# Fitting an antibody to the helices of Legionella FliJ

A helical surface that mixes leucines with charged side chains poses a chemical problem: a binder has to cover the greasy parts without stripping water from charges it cannot pair. Here the surface belongs to the flagellar protein FliJ from Legionella, and the binder is an antibody Fv.

Target sequence: MNQSLNALMTKLAWQRNELHTHLHAVDNESIKVKQQLEEIEQQVNQSSTRSSTEINPELEISRLNFITLLQQQKEELMGALKNHQALESKLKDKLQRVMTEIRMLEKYLDREQHSQRKQQEKVQEQHLEEWVIQRRNTYEDQ

Starting antibody: VH: QVQLVQSGAEVKKPGASVKVSCKAFGYTFTSHNIHWVRQAPGQGLEWVGWIRPDNGETNYAQKFQGRVTMTRDTSISTAYMELSRLRSDDTAVYYCARQPLGFYSLDIWGQGTMVTVSS VL: DIQMTQSPSSVSASVGDRVTIACRASESVGIFLNWYQQRPGKAPQLLIYAADLLQSGVPSRFSGSGSGTDFTLTINSLQPEDFATYYCQQSEDEPWTFGGGTKLEIK

The two are predicted to dock like this:
């Protein structure tokens, strides 16, 4: 029984460690996406500023097309960020469930350890009592 | 571009072994797990196992335990799957697929390697 | 091992139709359910991960739903390129297991 429970504890500990690693990886990806979004926002602001010294219809069309491309990239990154945040939440929920199972198993093993210790103490007390009786009988016969 | 490129088709006799390679391009090879999945002709997908390229740790489906060995060479960004004591029912297309850390899915697949086992 | 059951095994539909594919797990997989598309002669491609999260580059006409044991892939307004075989796959516990597939054919 203890070998099966130790195997389960080992699996749960591995799952906990795996989830911690994966949560850090997802958080790092979220940070990268946030940085990319900031960079795109700066590019949109810079491209929205028009030179006041010259008006050229071909350059203006090119500028507006570039802004449109940047806004499409922004939408894609915002979608990715939303998915990363949803995934992070799902992984945190799974981690909490694994941690709860670990705590429950630890409490069960602690209870079993106390029960076995009490039984061993009772047996040891009985052996000591038998030894005392035998020793007393030996001295009384002398 | 991110891609996985597998070695070519193989024809083997029963009892032989096959080793399929899977070379990664366009991403950090050691930061993602590599899974192997097979598909017998006209059949569905069957998971074989995974390898963790940064440390070489593996986990195999029980059906393949003892017959499959997954390895990698990080210097050339390549994962390998070797299947021994081949039987006719091992005839399948073998795919490698990438699992990004933090994701419990297979986002990039190799093109597949047909392994035919016949006498 | 967690067994994955897909239904139907095949479906005939026309361009523009809405199609729903079901996937049932033999025990709870939470939200750790993925959907893949496999066109004839090609490797599978990830469509949906974590039950309902759309993979980058996948058209918004694809959607996933469900949690626990019952999951659904929905394709709104079918396009010619959507005629393929679809697989669900659980990643809650190893071995990772796939459904038997649903072949979507042109009517």
């Amino acid at each position: 029984m203890n070998q099966s429970l130790n195997a389960l504890m080992t699996k749960l500990a591995w799952q906990r460690n795996e989830l911690h690693t994966h949560l850090h990886a997802v958080d790092n990806e979220s940070i990268k996406v946030k940085q990319q979004l900031e960079e795109i926002e700066q590019q949109v602001n810079q491209s929205s500023t028009r030179s006041s010294t010259e008006i050229n219809p071909e350059l203006e069309i090119s500028r507006l097309n570039f802004i449109t491309l940047l806004q499409q990239q922004k939408e894609e990154l915002m979608g990715a960020l939303k998915n990363h945040q949803a995934l992070e939440s799902k992984l945190k929920d799974k981690l909490q469930r694994v941690m709860t199972e670990i705590r429950m198993l630890e409490k069960y093993l602690d209870r079993e350890q106390h029960s076995q210790r009490k039984q061993q103490e009772k047996v040891q007390e009985q052996h000591l009592e038998e030894w005392v009786i035998q020793r007393r009988n030996t001295y009384e016969d002398q | 571009q991110v891609q996985l490129v597998q070695s070519g088709a193989e024809v083997k006799k029963p009892g032989a072994s096959v080793k399929v390679s899977c070379k990664a391009f366009g991403y950090t090879f050691t930061s993602h797990n590599i899974h192997w999945v097979r598909q017998a002709p006209g059949q569905g997908l069957e998971w074989v196992g995974w390898i963790r390229p940064d440390n070489g740790e593996t986990n195999y489906a029980q059906k393949f335990q003892g017959r499959v060995t997954m390895t990698r060479d990080t210097s050339i960004s390549t994962a390998y799957m070797e299947l021994s004591r081949l039987r006719s029912d091992d005839t399948a297309v073998y795919y490698c697929a990438r699992q990004p850390l933090g994701f419990y899915s297979l986002d990039i697949w190799g093109q597949g390697t047909m392994v035919t086992v016949s006498s | 091992d967690i067994q994955m059951t897909q239904s139907p095994s095949s479906v005939s539909a026309s361009v523009g139709d809405r199609v729903t594919i079901a996937c049932r797990a033999s025990e709870s997989v939470g939200i750790f359910l993925n959907w893949y598309q496999q066109r004839p002669g090609k490797a599978p491609q990830l469509l949906i991960y974590a039950a309902d999260l759309l993979q980058s580059g996948v058209p918004s006409r694809f959607s996933g739903s469900g949690s626990g044991t019952d999951f659904t892939l929905t394709i709104n307004s079918l396009q010619p390129e959507d005629f393929a075989t679809y697989y669900c796959q659980q990643s809650e516990d190893e071995p990772w297991t796939f459904g038997g597939g649903t072949k979507l054919e042109i009517k």

Every structure and binding outcome here is computed, and none comes from a measurement. Antibody residues are marked heavy or light and numbered sequentially along each chain; unmarked residues are the target's. Each design is made from the running best, which is initially the starting antibody.

## 1. Light Phe32 to Asp

Light Phe32, in CDR-L1, rests against Leu91 and Lys94. How is predicted binding affected by mutating it to Asp?

Negatively, so the starting antibody stays. The variant has no reliably modelled pose, but a small carboxylate is probably a poor substitute for a ring lying against leucine.

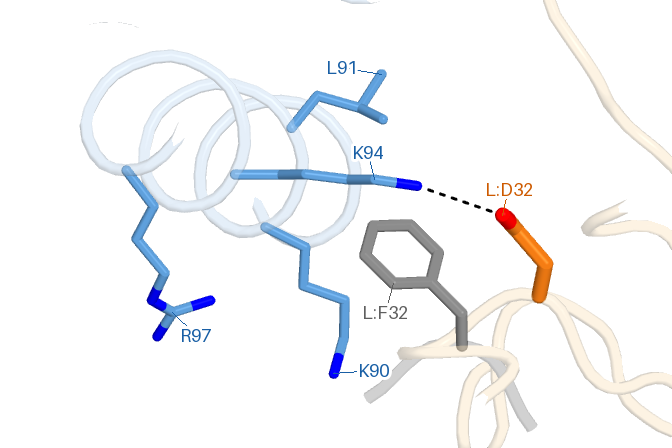
Light Phe32 to Asp, with the old side chain in gray, the new in orange, and target Lys90, Leu91, Lys94 and Arg97 in blue. Dashes in these pictures mark polar contacts in a single prediction; the discussion ignores those that don't recur across predictions.

## 2. Light Gly30 to Asp

Light Gly30, in CDR-L1, makes no lasting target contact. With Asp there, how does the design compare with the running best?

It is predicted to bind far better and becomes the running best. The aspartate forms salt bridges with Lys94 and Arg97, and pairing these positive charges likely explains the gain.

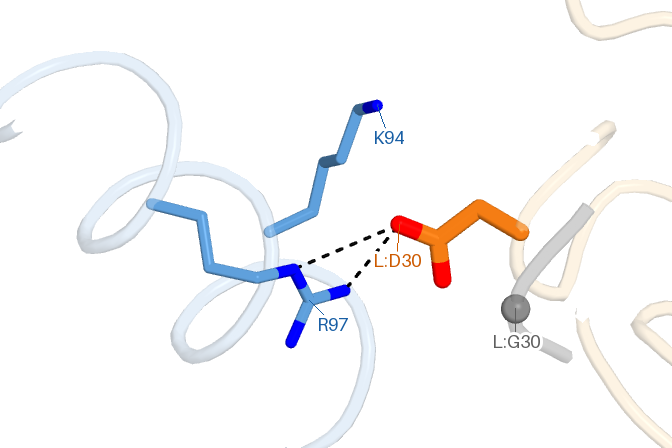
Light Gly30 to Asp, with Lys94 and Arg97.

## 3. Heavy Leu101 to Ala, heavy Gly102 to Ser, light Glu92 to Asp

In CDR-H3, heavy Leu101 grazes Ala25, and heavy Gly102 brushes His22, Ala25, Val26, Leu87 and Leu91. Light Glu92, in CDR-L3, forms a salt bridge with Lys94. Do these mutations weaken or strengthen predicted binding?

They strengthen it, and all three carry forward. Heavy Ala101 makes a backbone hydrogen bond to His22, heavy Ser102 sits against Val26, and light Asp92 only skims Lys94. Heavy Phe103 trades His84 for Leu91, which light Phe32 releases. CDR-H3 may be better seated, but no single mutation can take the credit.

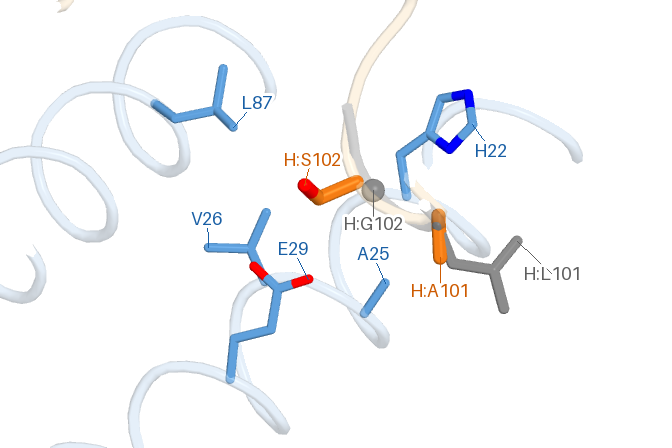
Heavy Gly102 to Ser and heavy Leu101 to Ala, with His22, Ala25 and Val26.

## 4. Heavy Ser102 to Asn

Heavy Ser102 lies against Val26. Would the Asn variant bind more tightly or more loosely than the running best?

Neither: it is predicted to bind about as well, and serine stays. Asparagine contacts Val26, Glu29 and Leu87 and hydrogen-bonds to Glu29. The cost of dehydrating its amide may offset the added contacts.

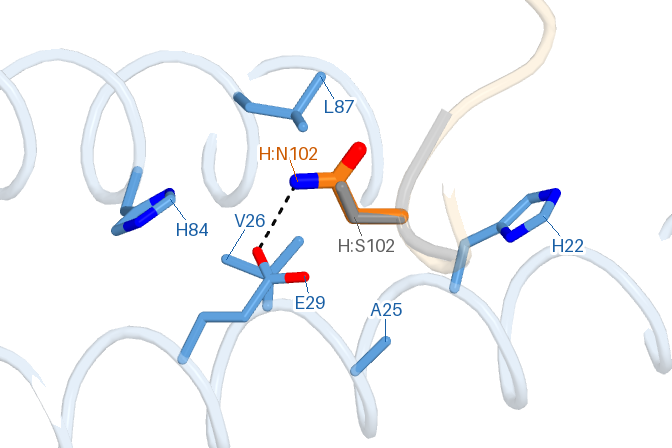
Heavy Ser102 to Asn, with Val26, Glu29 and Leu87.

## 5. Heavy Arg52 to Glu, heavy Asp54 to Lys, light Ala51 to Gly

The heavy positions lie in CDR-H2 and the light one in CDR-L2, and none steadily touches the target. How do these mutations affect predicted binding?

Hardly at all, and they are not kept. The new residues also stay clear, although light Ala50 gains a backbone hydrogen bond to Lys90. The reversed charges are probably too distant to matter.

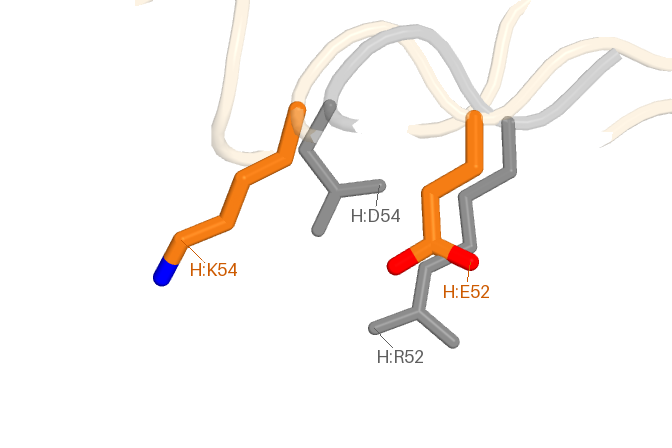
Heavy Arg52 to Glu and heavy Asp54 to Lys, with no target residue near enough to draw.

## 6. Light Leu53 to Phe

Light Leu53, in CDR-L2, nestles against Ala86, Leu87 and Lys90. After mutation to Phe, how does the design compare with the running best?

It is predicted to bind far worse, so leucine stays. No dependable pose emerges. Both residues are hydrophobic, which suggests that the ring's size or shape is the trouble.

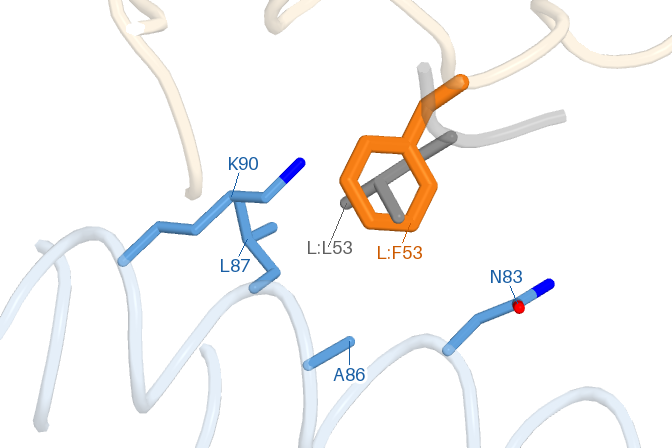
Light Leu53 to Phe, with Asn83, Ala86, Leu87 and Lys90.

## 7. Light Leu53 to Asn

Asparagine is close in size to the leucine covering Ala86, Leu87 and Lys90, but polar. Does it weaken or strengthen predicted binding?

It weakens it greatly and is dropped. The amide hydrogen-bonds to Lys90 and the Asn83 backbone. Light Tyr49 meets Leu87, light Ala50 exchanges packing against Lys90 for a backbone hydrogen bond, and heavy Ser102 loses Val26. The new bonds apparently cannot replace a well-fitted hydrocarbon.

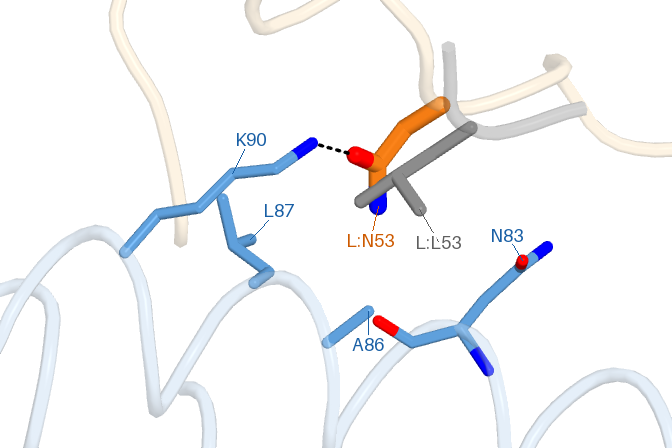
Light Leu53 to Asn, with Asn83, Ala86, Leu87 and Lys90.

## 8. Heavy Pro100 to Ser, heavy Phe103 to Ala, light Leu53 to Phe

In CDR-H3, heavy Pro100 has no stable contact, while heavy Phe103 covers Leu87 and Leu91. Light Leu53 meets Ala86, Leu87 and Lys90. Is this variant expected to bind more tightly or more loosely?

Far more loosely, and the running best stands. The complex cannot be modelled with confidence. Light Leu53 to Phe is very damaging alone, so the cost of the heavy mutations remains unknown.

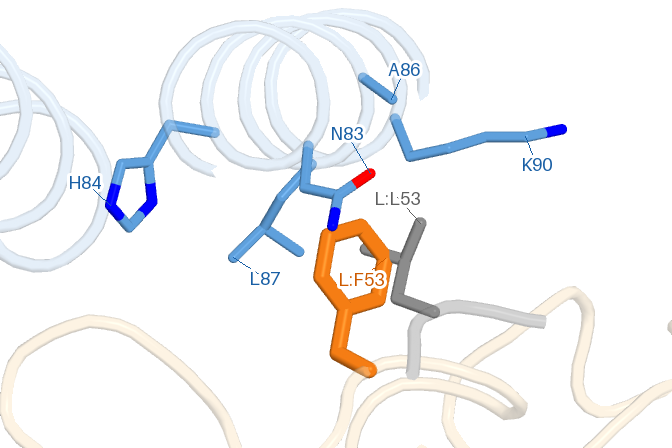
Light Leu53 to Phe, with Asn83, His84, Ala86, Leu87 and Lys90.

## 9. Heavy Tyr104 to Phe

Heavy Tyr104, in CDR-H3, leans on His22 and hydrogen-bonds to it and to Glu18. How does removing the hydroxyl affect predicted binding?

It makes little difference, and tyrosine stays. Phenylalanine lies against Glu18 and His22 without the hydrogen bonds, suggesting that they add little over bonds to water.

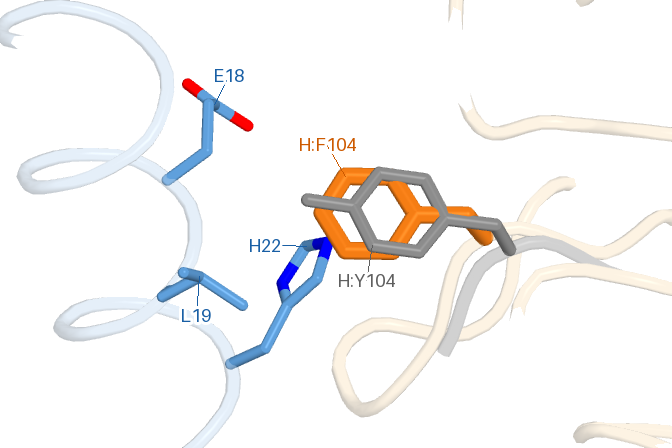
Heavy Tyr104 to Phe, with Glu18, Leu19 and His22.

## 10. Light Phe32 to Tyr

Light Phe32 now rests against Lys94. With a hydroxyl added, how does the design compare with the running best?

It is predicted to bind better and becomes the running best. Tyrosine lightly touches Leu19, Leu91 and Lys94, and light Asp30 gains packing against Lys94. Meanwhile heavy Ala101 and heavy Tyr104 lose their hydrogen bonds to His22. These contacts do not clearly explain the gain.

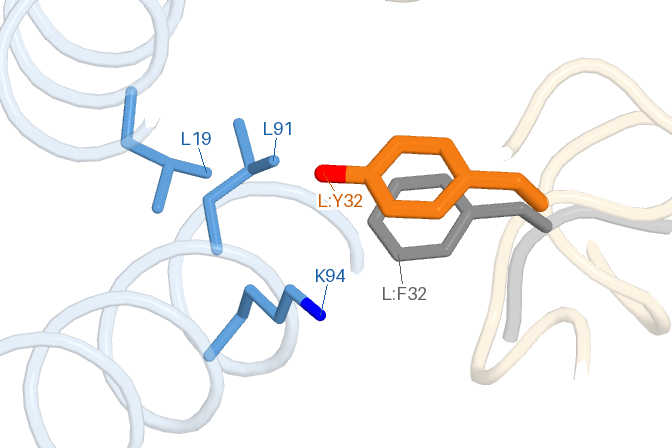
Light Phe32 to Tyr, with Leu19, Leu91 and Lys94.

## 11. Heavy Ser102 to Asn

With light Tyr32 in place, heavy Ser102 contacts Ala25 and Val26. Does Asn weaken or strengthen predicted binding in this setting?

Neither; it holds steady, and serine stays. Asparagine again reaches Val26, Glu29 and Leu87 and hydrogen-bonds to Glu29, so that extra reach again seems to bring no net benefit.

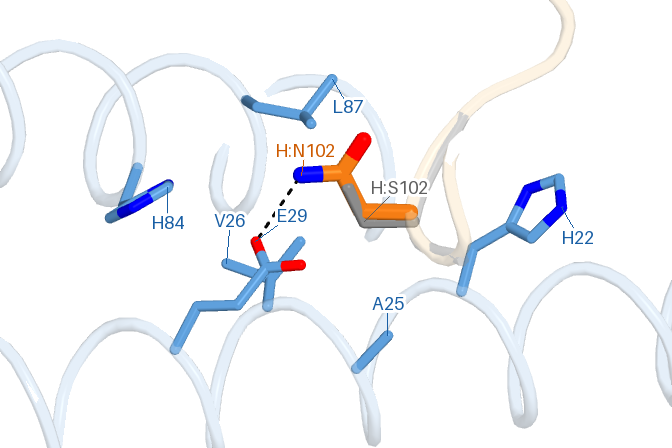
Heavy Ser102 to Asn, with Ala25, Val26, Glu29 and Leu87.

## 12. Heavy Ser102 to His, heavy Tyr104 to Arg, light Leu53 to His

Heavy Ser102 touches Ala25 and Val26, heavy Tyr104 engages Glu18 and His22, and light Leu53 covers Ala86, Leu87 and Lys90. Is the variant predicted to bind more tightly or more loosely?

Much more loosely, and it is set aside. Heavy His102 meets Val26 and Leu87, while heavy Arg104 reaches Trp14 and forms a salt bridge with Glu18. Light His53 keeps leucine's neighbors and hydrogen-bonds to the Leu87 backbone, but light Ala50 loses its packing against Lys90. Given designs 6 and 7, replacing leucine is a plausible cause, though it is not isolated here.

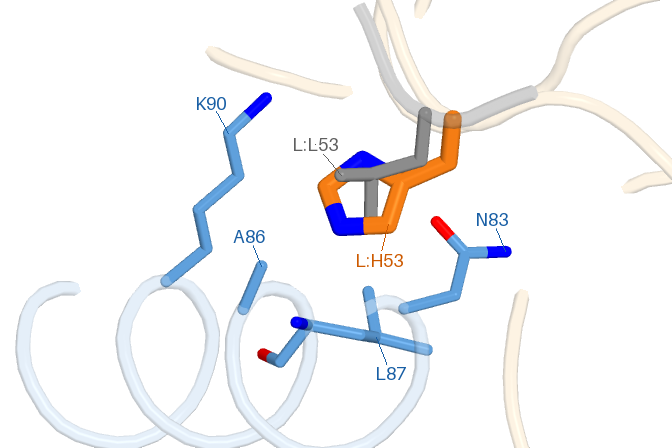
Light Leu53 to His, with Asn83, Ala86, Leu87 and Lys90.

## 13. Light Tyr32 to Asn

Light Tyr32 brushes Leu19, Leu91 and Lys94. How is predicted binding affected by Asn?

Negatively, so tyrosine stays. Asparagine retains only a faint contact with Lys94. Together with design 1, this suggests that small polar groups cannot cover the surface an aromatic ring spans.

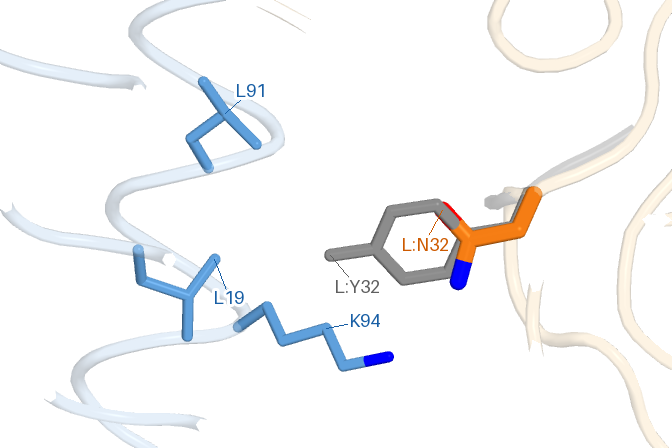
Light Tyr32 to Asn, with Leu19, Leu91 and Lys94.

## 14. Light Asp92 to Val

Light Asp92 only just reaches Lys94. With Val there, how does the design compare with the running best?

It is predicted to bind comparably and is not adopted. Valine makes no lasting contact. The lost charge may matter little because light Asp30 already pairs with Lys94.

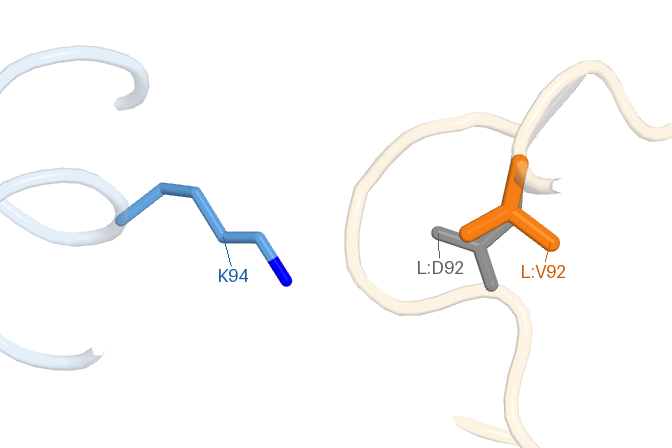
Light Asp92 to Val, with Lys94.

## 15. Heavy Ala101 to Gln, light Tyr32 to Gly, light Tyr49 to Leu

The old contacts are all glancing: heavy Ala101 with Thr21, His22 and Ala25; light Tyr32 with Leu19, Leu91 and Lys94; and light Tyr49, in the framework, with Asn83 and Leu87. Do the mutations weaken or strengthen predicted binding?

They weaken it, and none is kept. Heavy Gln101 meets Glu29, light Gly32 loses touch, and light Leu49 grazes Asn83. Heavy Ser102 trades Ala25 for hydrogen bonds to His22 and His84, heavy Phe103 trades Leu91 for Asn83, and light Leu53 loses Leu87. Poorer coverage of the target's leucines may be responsible, but no single mutation can be blamed.

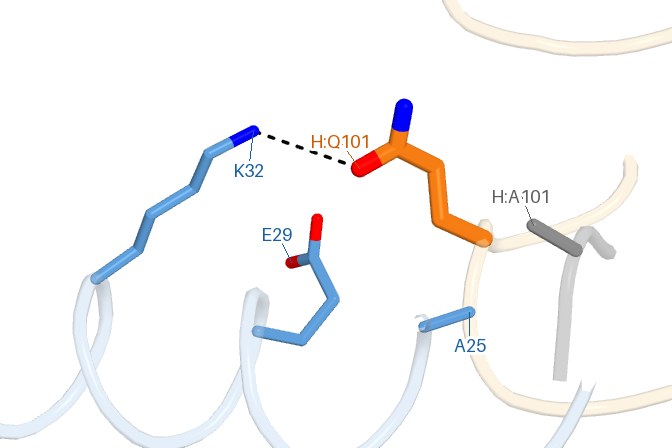
Heavy Ala101 to Gln, with Ala25, Glu29 and Lys32.

## 16. Heavy Ser102 to Asp, light Tyr32 to Val, light Leu53 to Arg

Heavy Ser102 sits against Ala25 and Val26, light Tyr32 skims Leu19, Leu91 and Lys94, and light Leu53 covers Ala86, Leu87 and Lys90. Is the variant expected to bind more tightly or more loosely?

Far more loosely, leaving the running best unchanged. There is no trustworthy pose to inspect. Losing the ring and placing charges at two hydrophobic contacts could each contribute.

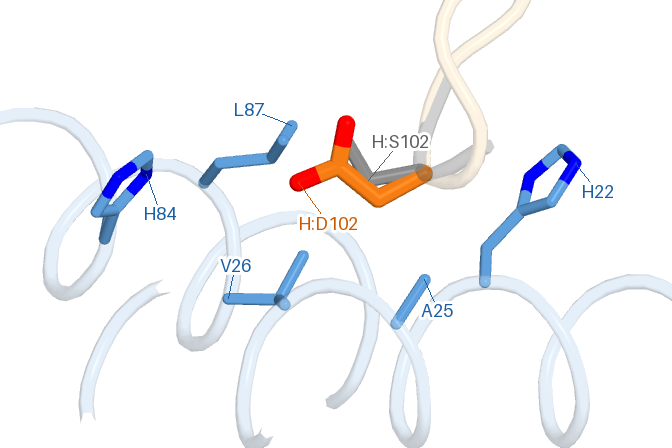
Heavy Ser102 to Asp, laid onto the earlier design's pose, with His22, Ala25, Val26 and Leu87.

## 17. Heavy Ser102 to Thr

Threonine adds a methyl group to the serine beside Ala25 and Val26. How is predicted binding affected?

It is essentially unchanged, and serine stays. Threonine keeps the same partners, so there appears to be room for the methyl but little reward.

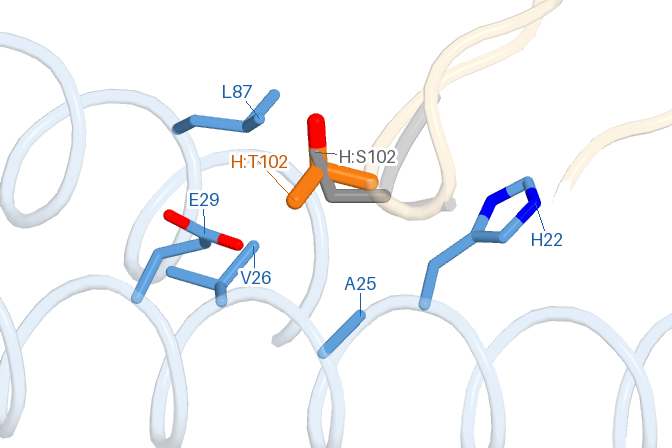
Heavy Ser102 to Thr, with His22, Ala25, Val26 and Glu29.

## What this target wants from a binder

The best overall is design 10, predicted to bind far better than the start. It carries heavy Leu101 to Ala, heavy Gly102 to Ser, light Gly30 to Asp, light Phe32 to Tyr and light Glu92 to Asp.

Final antibody: VH: QVQLVQSGAEVKKPGASVKVSCKAFGYTFTSHNIHWVRQAPGQGLEWVGWIRPDNGETNYAQKFQGRVTMTRDTSISTAYMELSRLRSDDTAVYYCARQPASFYSLDIWGQGTMVTVSS VL: DIQMTQSPSSVSASVGDRVTIACRASESVDIYLNWYQQRPGKAPQLLIYAADLLQSGVPSRFSGSGSGTDFTLTINSLQPEDFATYYCQQSDDEPWTFGGGTKLEIK

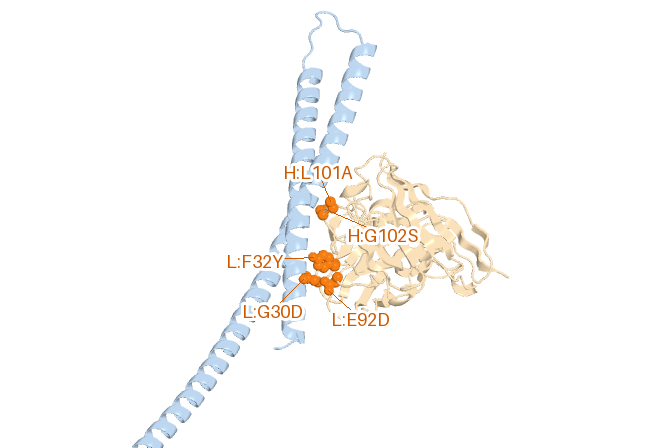
The whole final complex, with the target in pale blue, the binder in pale orange and side chains that differ from the start as orange spheres.

The predictions favor a fitted hydrophobic center bordered by acidic residues. On the light chain, that means leucine at 53 against Ala86, Leu87 and Lys90, aspartate at 30 pairing with Lys94 and Arg97, and an aromatic ring at 32, preferably tyrosine. Light Ile31, light Ala50 and the salt-bridging light Asp52 also surround Lys90, and light Leu54 makes a backbone hydrogen bond to Asn83, though these positions are untested.

Heavy Phe103 covers Leu87 and Leu91 but is never mutated alone. Heavy position 104 accepts Tyr or Phe beside Glu18 and His22, and heavy position 102 accepts Ser, Thr or Asn beside Val26. Light position 92 appears not to need its charge once light Asp30 is present.

The predictions argue against small polar residues at light position 32 and, most strongly, against bulkier or polar replacements for light Leu53, even when they add hydrogen bonds.